Substitutions in a minibinder against a Tamlana STAS/SEC14 domain-containing protein

The surface this binder covers is an exposed strand of the target, with helices on one side and polar loops on the other. The target is a STAS/SEC14 domain-containing protein from Tamlana, possibly just one domain of it, and the binder has 80 residues.

Target sequence: MIKALDLEIGTVKIYKSHLIVEINEGETITEVSNNILIDIADAYYPIKPFVYITNRVNSYAVNPEVYAKTSKIPNLAGFSVVSTSNLSINNAEVEKLFINKPFEIFTDLNEAIIWAENIVTKYNKII

Starting binder: QRKIEIDAELQAKVNPSDKSPDAEYEPVRARITLEIDGKIIALIIEMEGKGLLLVDANDAEAARRILRKNFKSITILKVR

The two are predicted to dock like this:
Amino acid sequence: MIKALDLEIGTVKIYKSHLIVEINEGETITEVSNNILIDIADAYYPIKPFVYITNRVNSYAVNPEVYAKTSKIPNLAGFSVVSTSNLSINNAEVEKLFINKPFEIFTDLNEAIIWAENIVTKYNKII
Amino acid sequence: QRKIEIDAELQAKVNPSDKSPDAEYEPVRARITLEIDGKIIALIIEMEGKGLLLVDANDAEAARRILRKNFKSITILKVR
């Protein structure tokens, strides 16, 4: 872990090739809060490829249209959702429609991390 | 596991990012799809002219708190 950030909306843990976001209980992700997350990713991964991991342990709401801007990040190699809830998986399938990047849903955070490492390796070979 | 579809009128924030007590609200027609599995609640809220709000809540109280933060009131028009 390179850095841990404690924001009003949640926590962001920065690793070499991925970040892990946990949104705080009861938050609603808006364009403004998503822009903060985009700015953090740009600060730590200005050029190199990275994976965005959202670890859904808390209750939250999101307008998935905010992900249109997230999808335009040139060096975003993938996006993943980690949740143990079957209903959360259904909402993640809706969110997937708004993200034009490799997108996967996991029930185990370690699986998402392994996937992120593989995706970054694959992304570098294409570029 | 239960799935319910609701037609509603919401008093929705004009600016979704406005957290102030002076936030401005407007009436919006919506279709709400609510799914319950045990105590876990998922909502898909389709708002005419304002897009989607997806809610994932660990219990009914969490879902209600999220709804109160986003909507000043919810008027149920029809349960399908």

The binder's fourth strand pairs with target Y60 and V62. Its second and third strands cover target L87, and its helix lies by target G26 and T28. All structures here, and all verdicts on binding, come from computation rather than measurement. Each step alters the working design, the best one so far, and is compared with it.

1. Binder E35 and D37, on the second strand, rest against target L87, while binder loop residue N58 hydrogen-bonds to target V57 and S59. With E35->M, D37->E and N58->S, would you expect a stronger or weaker binder? Stronger, by prediction, so all three are carried forward. M35 and E37 still cover target L87, E37 adds a hydrogen bond to target N86, and S58 trades the bond to target V57 for another to target S59. Methionine plausibly suits a leucine neighbour, and glutamate reaches farther than aspartate, but the credit cannot be divided.

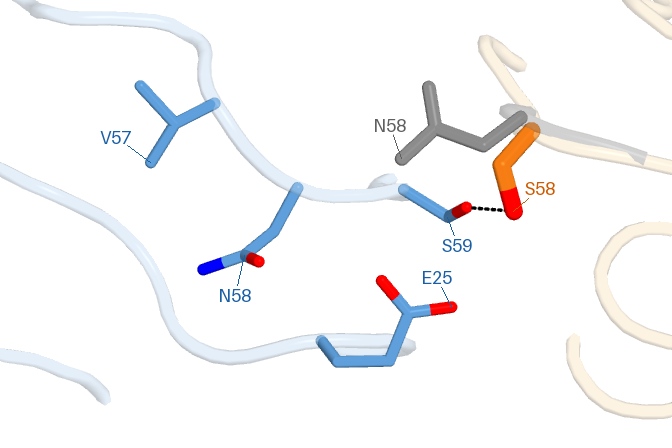
N58->S beside target V57, N58 and S59, with the old side chain gray, the new one orange and target residues blue. Throughout, dashed lines are the polar contacts of just the one model drawn; a bond that most other predictions lack is treated as absent in the text.

2. Binder I44, on the third strand, grazes target N91 and V94. Binder L54, on the fourth, pairs its backbone with target V62 and nestles against target P64, V94 and E95. Following I44->T and L54->M, how does binding compare? It is predicted to be worse. M54 keeps those contacts and adds target N91, but T44 misses target V94, and binder L52 loses target F98. Either substitution could be loosening this hydrophobic patch.

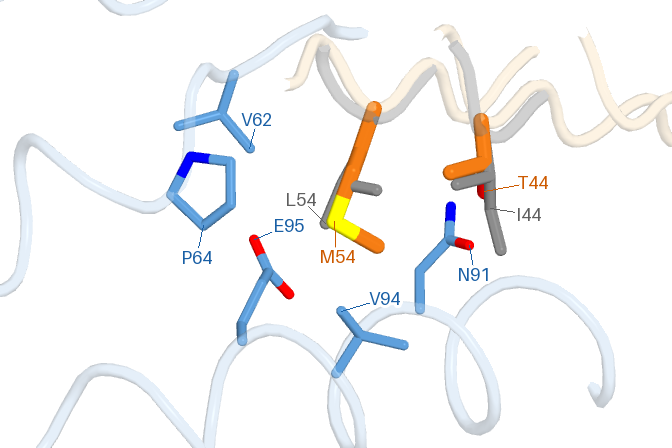
L54->M and I44->T near target P64, N91, V94 and E95.

3. Binder E37 bonds to target N86 and touches L87; binder L52, on the fourth strand, lies against target P64 and F98. Is there any benefit from E37->M with L52->F? None; the pair is a predicted liability. M37 touches both old partners but gives up the hydrogen bond, while F52 keeps the leucine's neighbours. Binder D56 gains a salt bridge to target R56 and loses side contact with target Y60. The missing bond or the bulkier ring may be responsible.

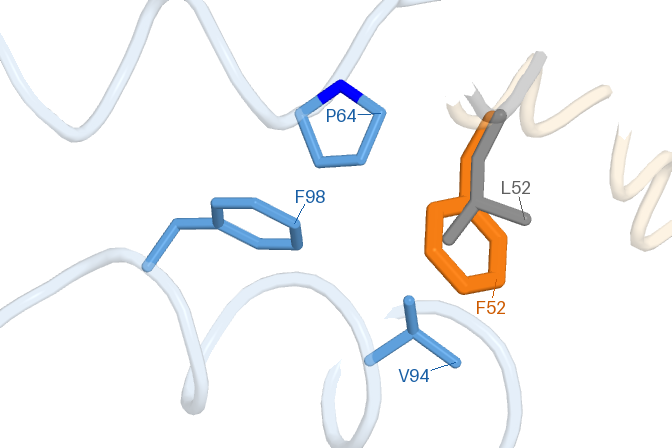
L52->F among target P64, V94 and F98.

4. Binder L54 sits among target P64, V94 and E95. How does L54->F alone fare against the working design? It fares far worse in the prediction. F54 retains every contact, including the backbone bond to target V62, and adds target N91, so lost contacts cannot explain the drop. A rigid ring probably fits this space less well than leucine.

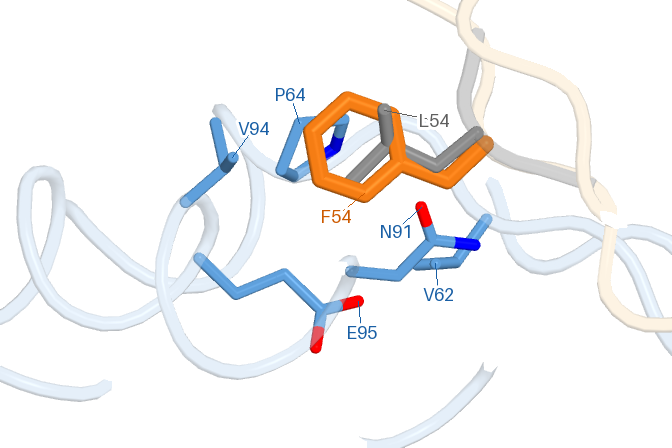
L54->F near target V62, P64, N91, V94 and E95.

5. Binder L52 touches target P64 and F98. Would L52->W be preferred for engaging the target? No, the working design is predicted to bind better. W52 keeps target P64 but exchanges F98 for V94, and binder D56 shifts as in step 3. The large indole seems unable to take leucine's place without disturbing the strand.

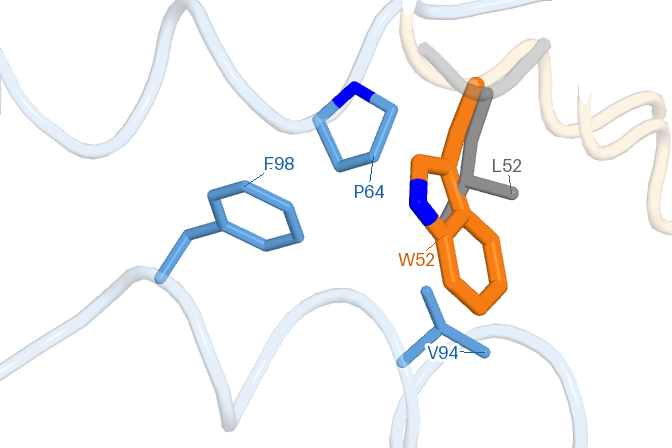
L52->W beside target P64, V94 and F98.

6. Binder L52 contacts target P64 and F98, while A57, farther along its strand, just brushes target S59. Would L52->Y with A57->K make a stronger or weaker binder? Much weaker, by prediction. The variant cannot be placed reliably on the target, so its contacts are unknown. Extra bulk at either end of the pairing strand is a possible cause.

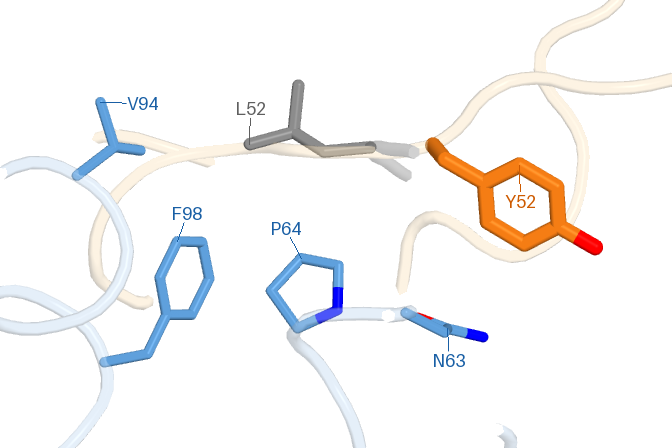
L52->Y with target N63, P64, V94 and F98.

7. The backbone of binder V55 bonds to target N91. Binder A57 lightly touches target S59, and binder A62, in the helix, skims target E25 and S59. Following V55->R, A57->N and A62->K, how does binding compare? It is predicted to be far worse, and no trustworthy arrangement of the complex emerges. Three larger polar side chains may crowd the interface or upset the binder's fold.

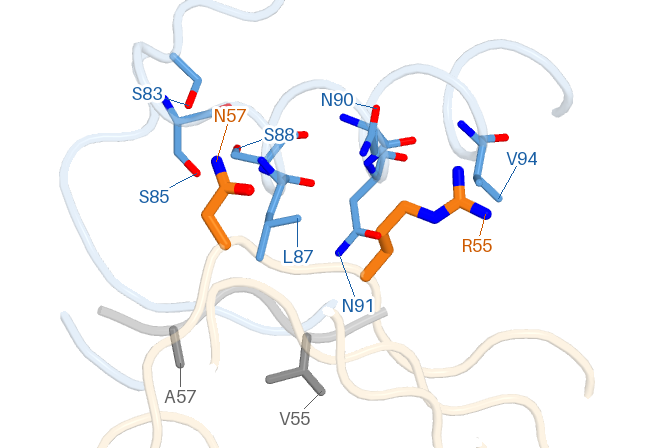
V55->R and A57->N, laid onto the earlier design's pose, near target L87, S88, N91 and V94.

8. Binder L53 lies over target A61 and V62, and binder L54 meets target P64, V94 and E95. Any benefit from L53->H with L54->V? None; together they are a large predicted liability. H53 only grazes the target, and V54 keeps its backbone bond but trades target V94 and E95 for N91. Binder S17 also loses its bond to target T30. A polar ring and a shorter side chain likely leave the central hydrophobic surface poorly covered.

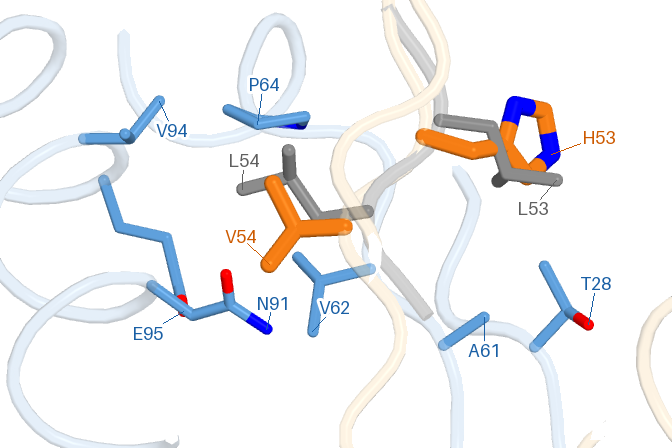
L53->H and L54->V near target A61, V62, P64 and V94.

9. Binder A42, on the third strand, touches target L87. In the binder's helix, I66 rests on target G26, S59 and Y60, and N70 bonds to target T28. How does the variant with A42->T, I66->T and N70->L fare? Far worse, by prediction, with no dependable placement on the target. Losing isoleucine's hydrophobic bulk is one plausible cause, though nothing isolates it.

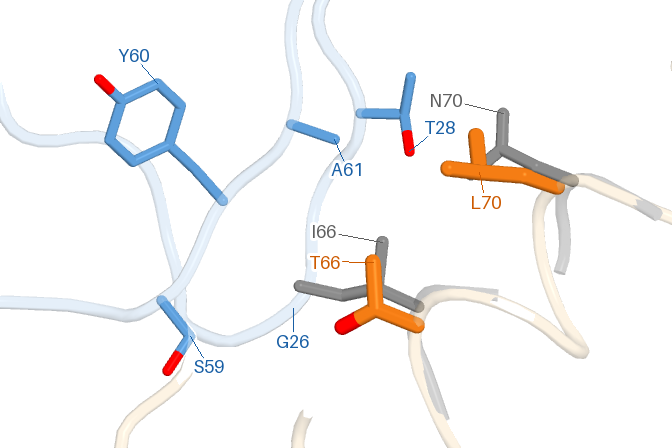
I66->T and N70->L, laid onto the earlier design's pose, near target G26, T28, S59 and Y60.

10. Binder A42 meets target L87, and binder L52 meets target P64 and F98. Would A42->Q with L52->S be preferred? No, the working design is expected to bind better. Q42 gains hydrogen bonds to target N91 and the L87 backbone, but S52 loses target F98. The new polar bonds may not repay the lost hydrophobic cover.

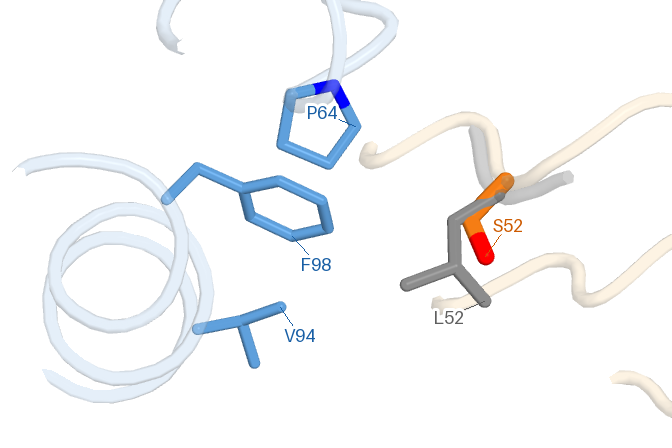
L52->S beside target P64, V94 and F98.

11. Binder D56, on the fourth strand, pairs its backbone with target Y60, leans on that residue and hydrogen-bonds to target S88. Would D56->N give a stronger or weaker binder? Stronger, by prediction, and N56 joins the working design. It keeps the backbone pairing, touches target S88 and N91, and moves its other hydrogen bond to N91. A neutral amide can both donate and accept hydrogen bonds, and is probably easier to bury here than a charge.

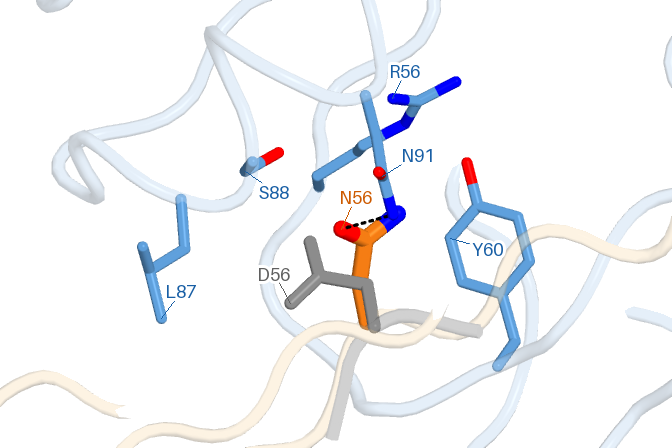
D56->N among target R56, Y60, S88 and N91.

12. Binder K19, in a loop, forms a salt bridge with target E27. Following K19->D, how does binding compare? It is predicted to be comparable, so K19 stays. D19 makes no lasting contact with the target, while binder N56 picks up target R56. The bridge is probably worth little, as is common for charges exposed to water.

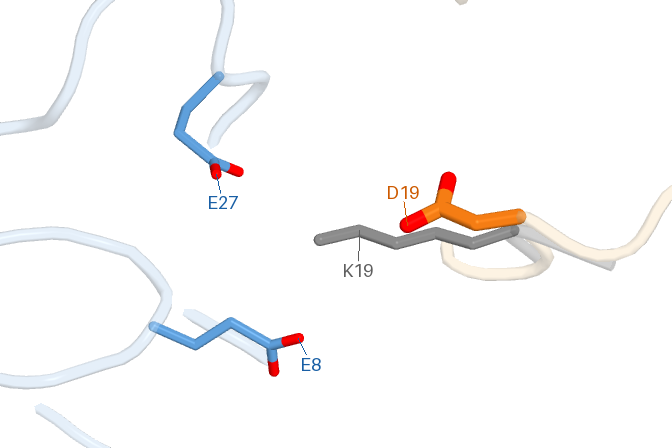
K19->D near target E8 and E27.

13. Binder L43, on the third strand, has only a glancing contact with target N91. Any benefit from L43->P? No benefit and no harm are predicted, and L43 is kept. P43 has no persistent target partner, and binder E37 settles against target N86. Proline often disrupts strands, so this result says little about whether the fold would really tolerate it.

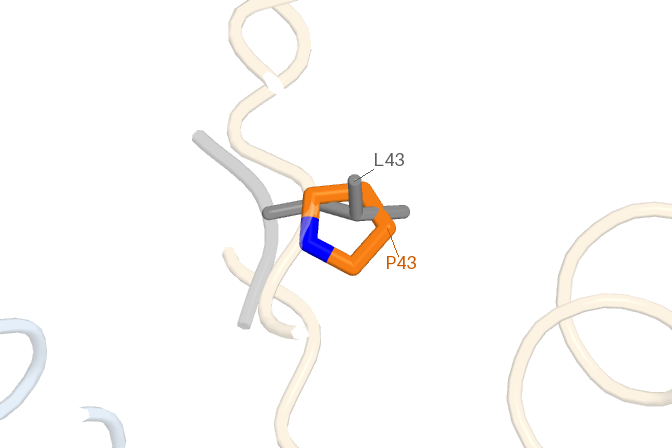
L43->P, with no target residue close enough to draw.

14. Binder A42 touches target L87; in the binder's helix, R65 grazes target E25 and N70 bonds to target T28. How does the variant with A42->T, R65->Y and N70->Q fare? It fares worse in the prediction. T42 adds target N91, Y65 reaches target G26, and Q70 touches target T28 without the hydrogen bond. Crowding at position 42 or the loss of a positive charge near target E25 could contribute.

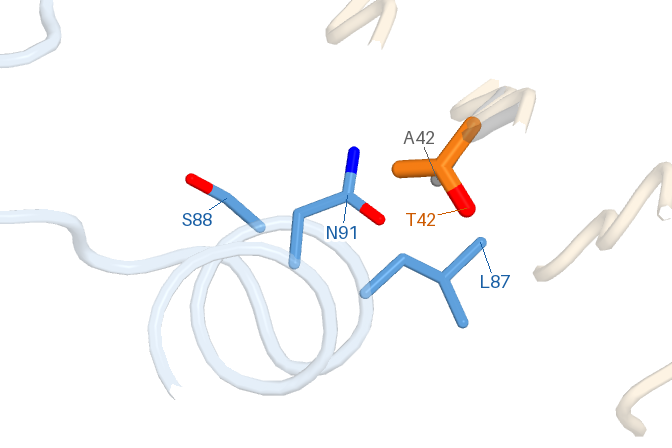
A42->T beside target L87, S88 and N91.

15. Binder N70 both touches and hydrogen-bonds to target T28. Would N70->L alone be preferred? No; neither is predicted to bind better, and N70 remains. L70 keeps the contact without the bond, and binder S17 and K19 lose their target partners. These polar links appear dispensable, which shifts suspicion in step 9 toward the other two substitutions.

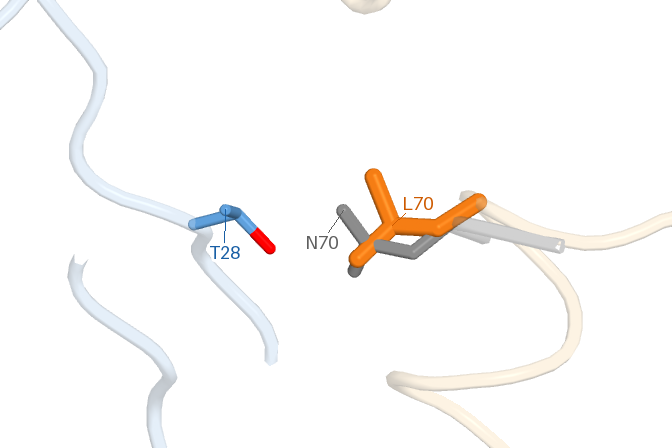
N70->L next to target T28.

16. Binder loop residue S17 bonds to target T30 and touches V32. Binder A42 meets target L87, and binder L53 covers target A61 and V62. Would S17->V, A42->V and L53->H make a stronger or weaker binder? Much weaker, by prediction. V42 keeps target L87, but V17 and H53 make only faint contacts, and binder N56 loses target S88. H53 also features in the large drop of step 8, making it a suspect, though it is never tested alone.

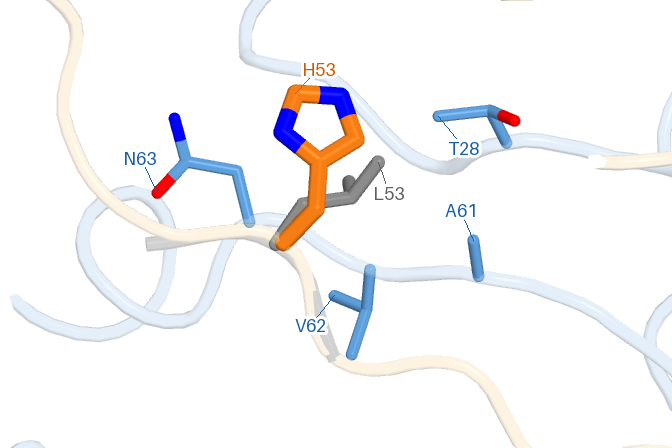
L53->H near target T28, A61, V62 and N63.

17. Binder A62, in the helix, skims target E25 and S59. Following A62->G, how does binding compare? It is predicted to be worse. G62 keeps the same light contacts; elsewhere, binder N56 loses target S88 while binder M35, I40 and L54 gain neighbours. The contacts offer no clear explanation, but glycine may make the helix less stable.

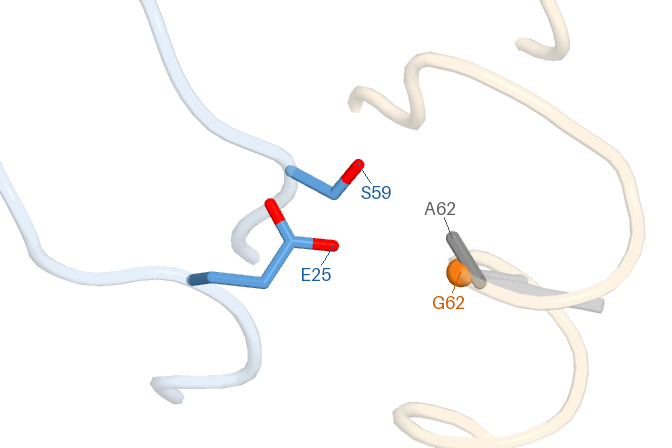
A62->G beside target E25 and S59.

18. Binder I41, on the third strand, brushes target L87, and binder R65 brushes target E25. Any benefit from I41->M with R65->L? None; the predicted loss is large. M41 still only grazes target L87, and L65 has no lasting target contact. Binder V55 loses its backbone bond to target N91, and binder S17 leaves target T30 and V32. The effect may be indirect, through a change in how the binder sits.

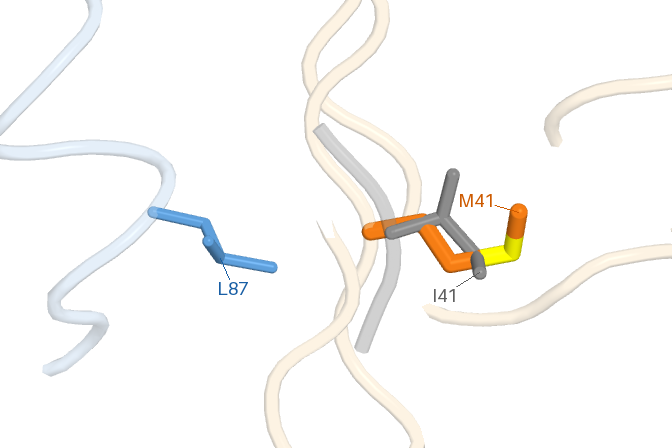
I41->M near target L87.

19. Binder I40, on the third strand, rests on target L87, and binder S58 hydrogen-bonds to target S59. How does the variant with I40->D and S58->N fare? It fares better in the prediction, and both are carried forward. D40 keeps target L87 and adds a hydrogen bond to target S85, while the restored N58 again bonds to the backbone of target V57. Aspartate may suit the polar rim around that leucine, though neither substitution is tested alone.

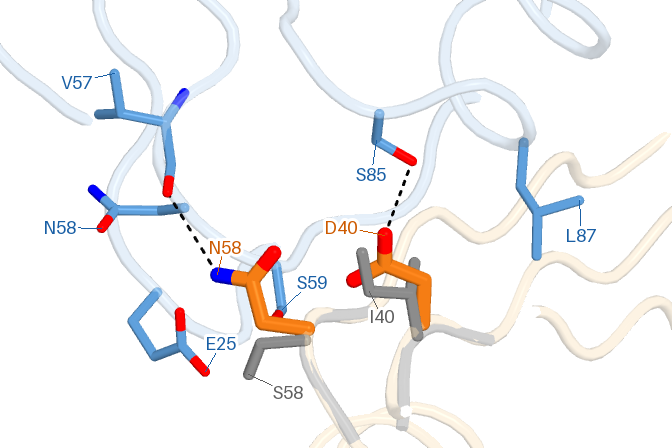
S58->N and I40->D near target V57, S59, S85 and L87.

The design from step 19 is the best overall. It differs from the start by E35->M, D37->E, I40->D and D56->N, and is predicted to bind far better, with a confidently modelled interface.

Final binder: QRKIEIDAELQAKVNPSDKSPDAEYEPVRARITLMIEGKDIALIIEMEGKGLLLVNANDAEAARRILRKNFKSITILKVR

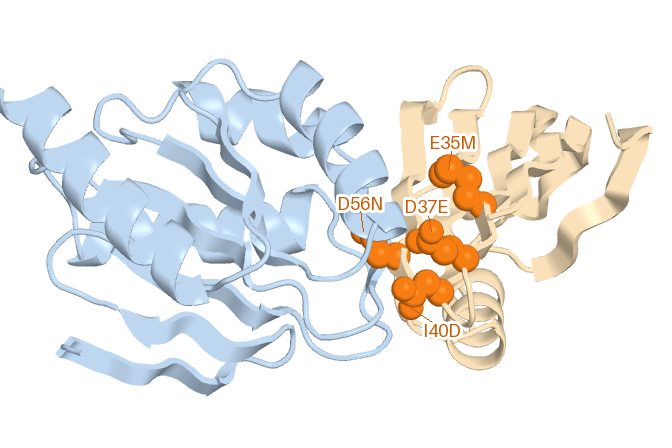
The final complex, with the target pale blue, the binder pale orange and side chains that differ from the start as orange spheres.

The predictions favor an interface built on the binder's fourth strand, paired with target Y60 and V62. Leucines at binder positions 52, 53 and 54 cover target A61, V62, P64, V94 and F98, and every variant replacing one does worse. The clearest things to avoid are tryptophan at 52 and phenylalanine at 54, each tested alone. At binder position 56, neutral asparagine bonding to target N91 is favored over aspartate.

Around target L87, the favored arrangement is nonpolar cover from binder M35 and a small A42, with binder E37 and D40 bonding to target N86 and S85, although this evidence comes from combined substitutions. In the binder's helix, the predictions favor alanine over glycine at 62 and, less certainly, keeping hydrophobic I66 and charged R65. The salt bridge from binder K19 and the hydrogen bond from binder N70 appear optional. Extra contacts alone do not improve predicted binding, particularly when they come from bulkier side chains on the pairing strand.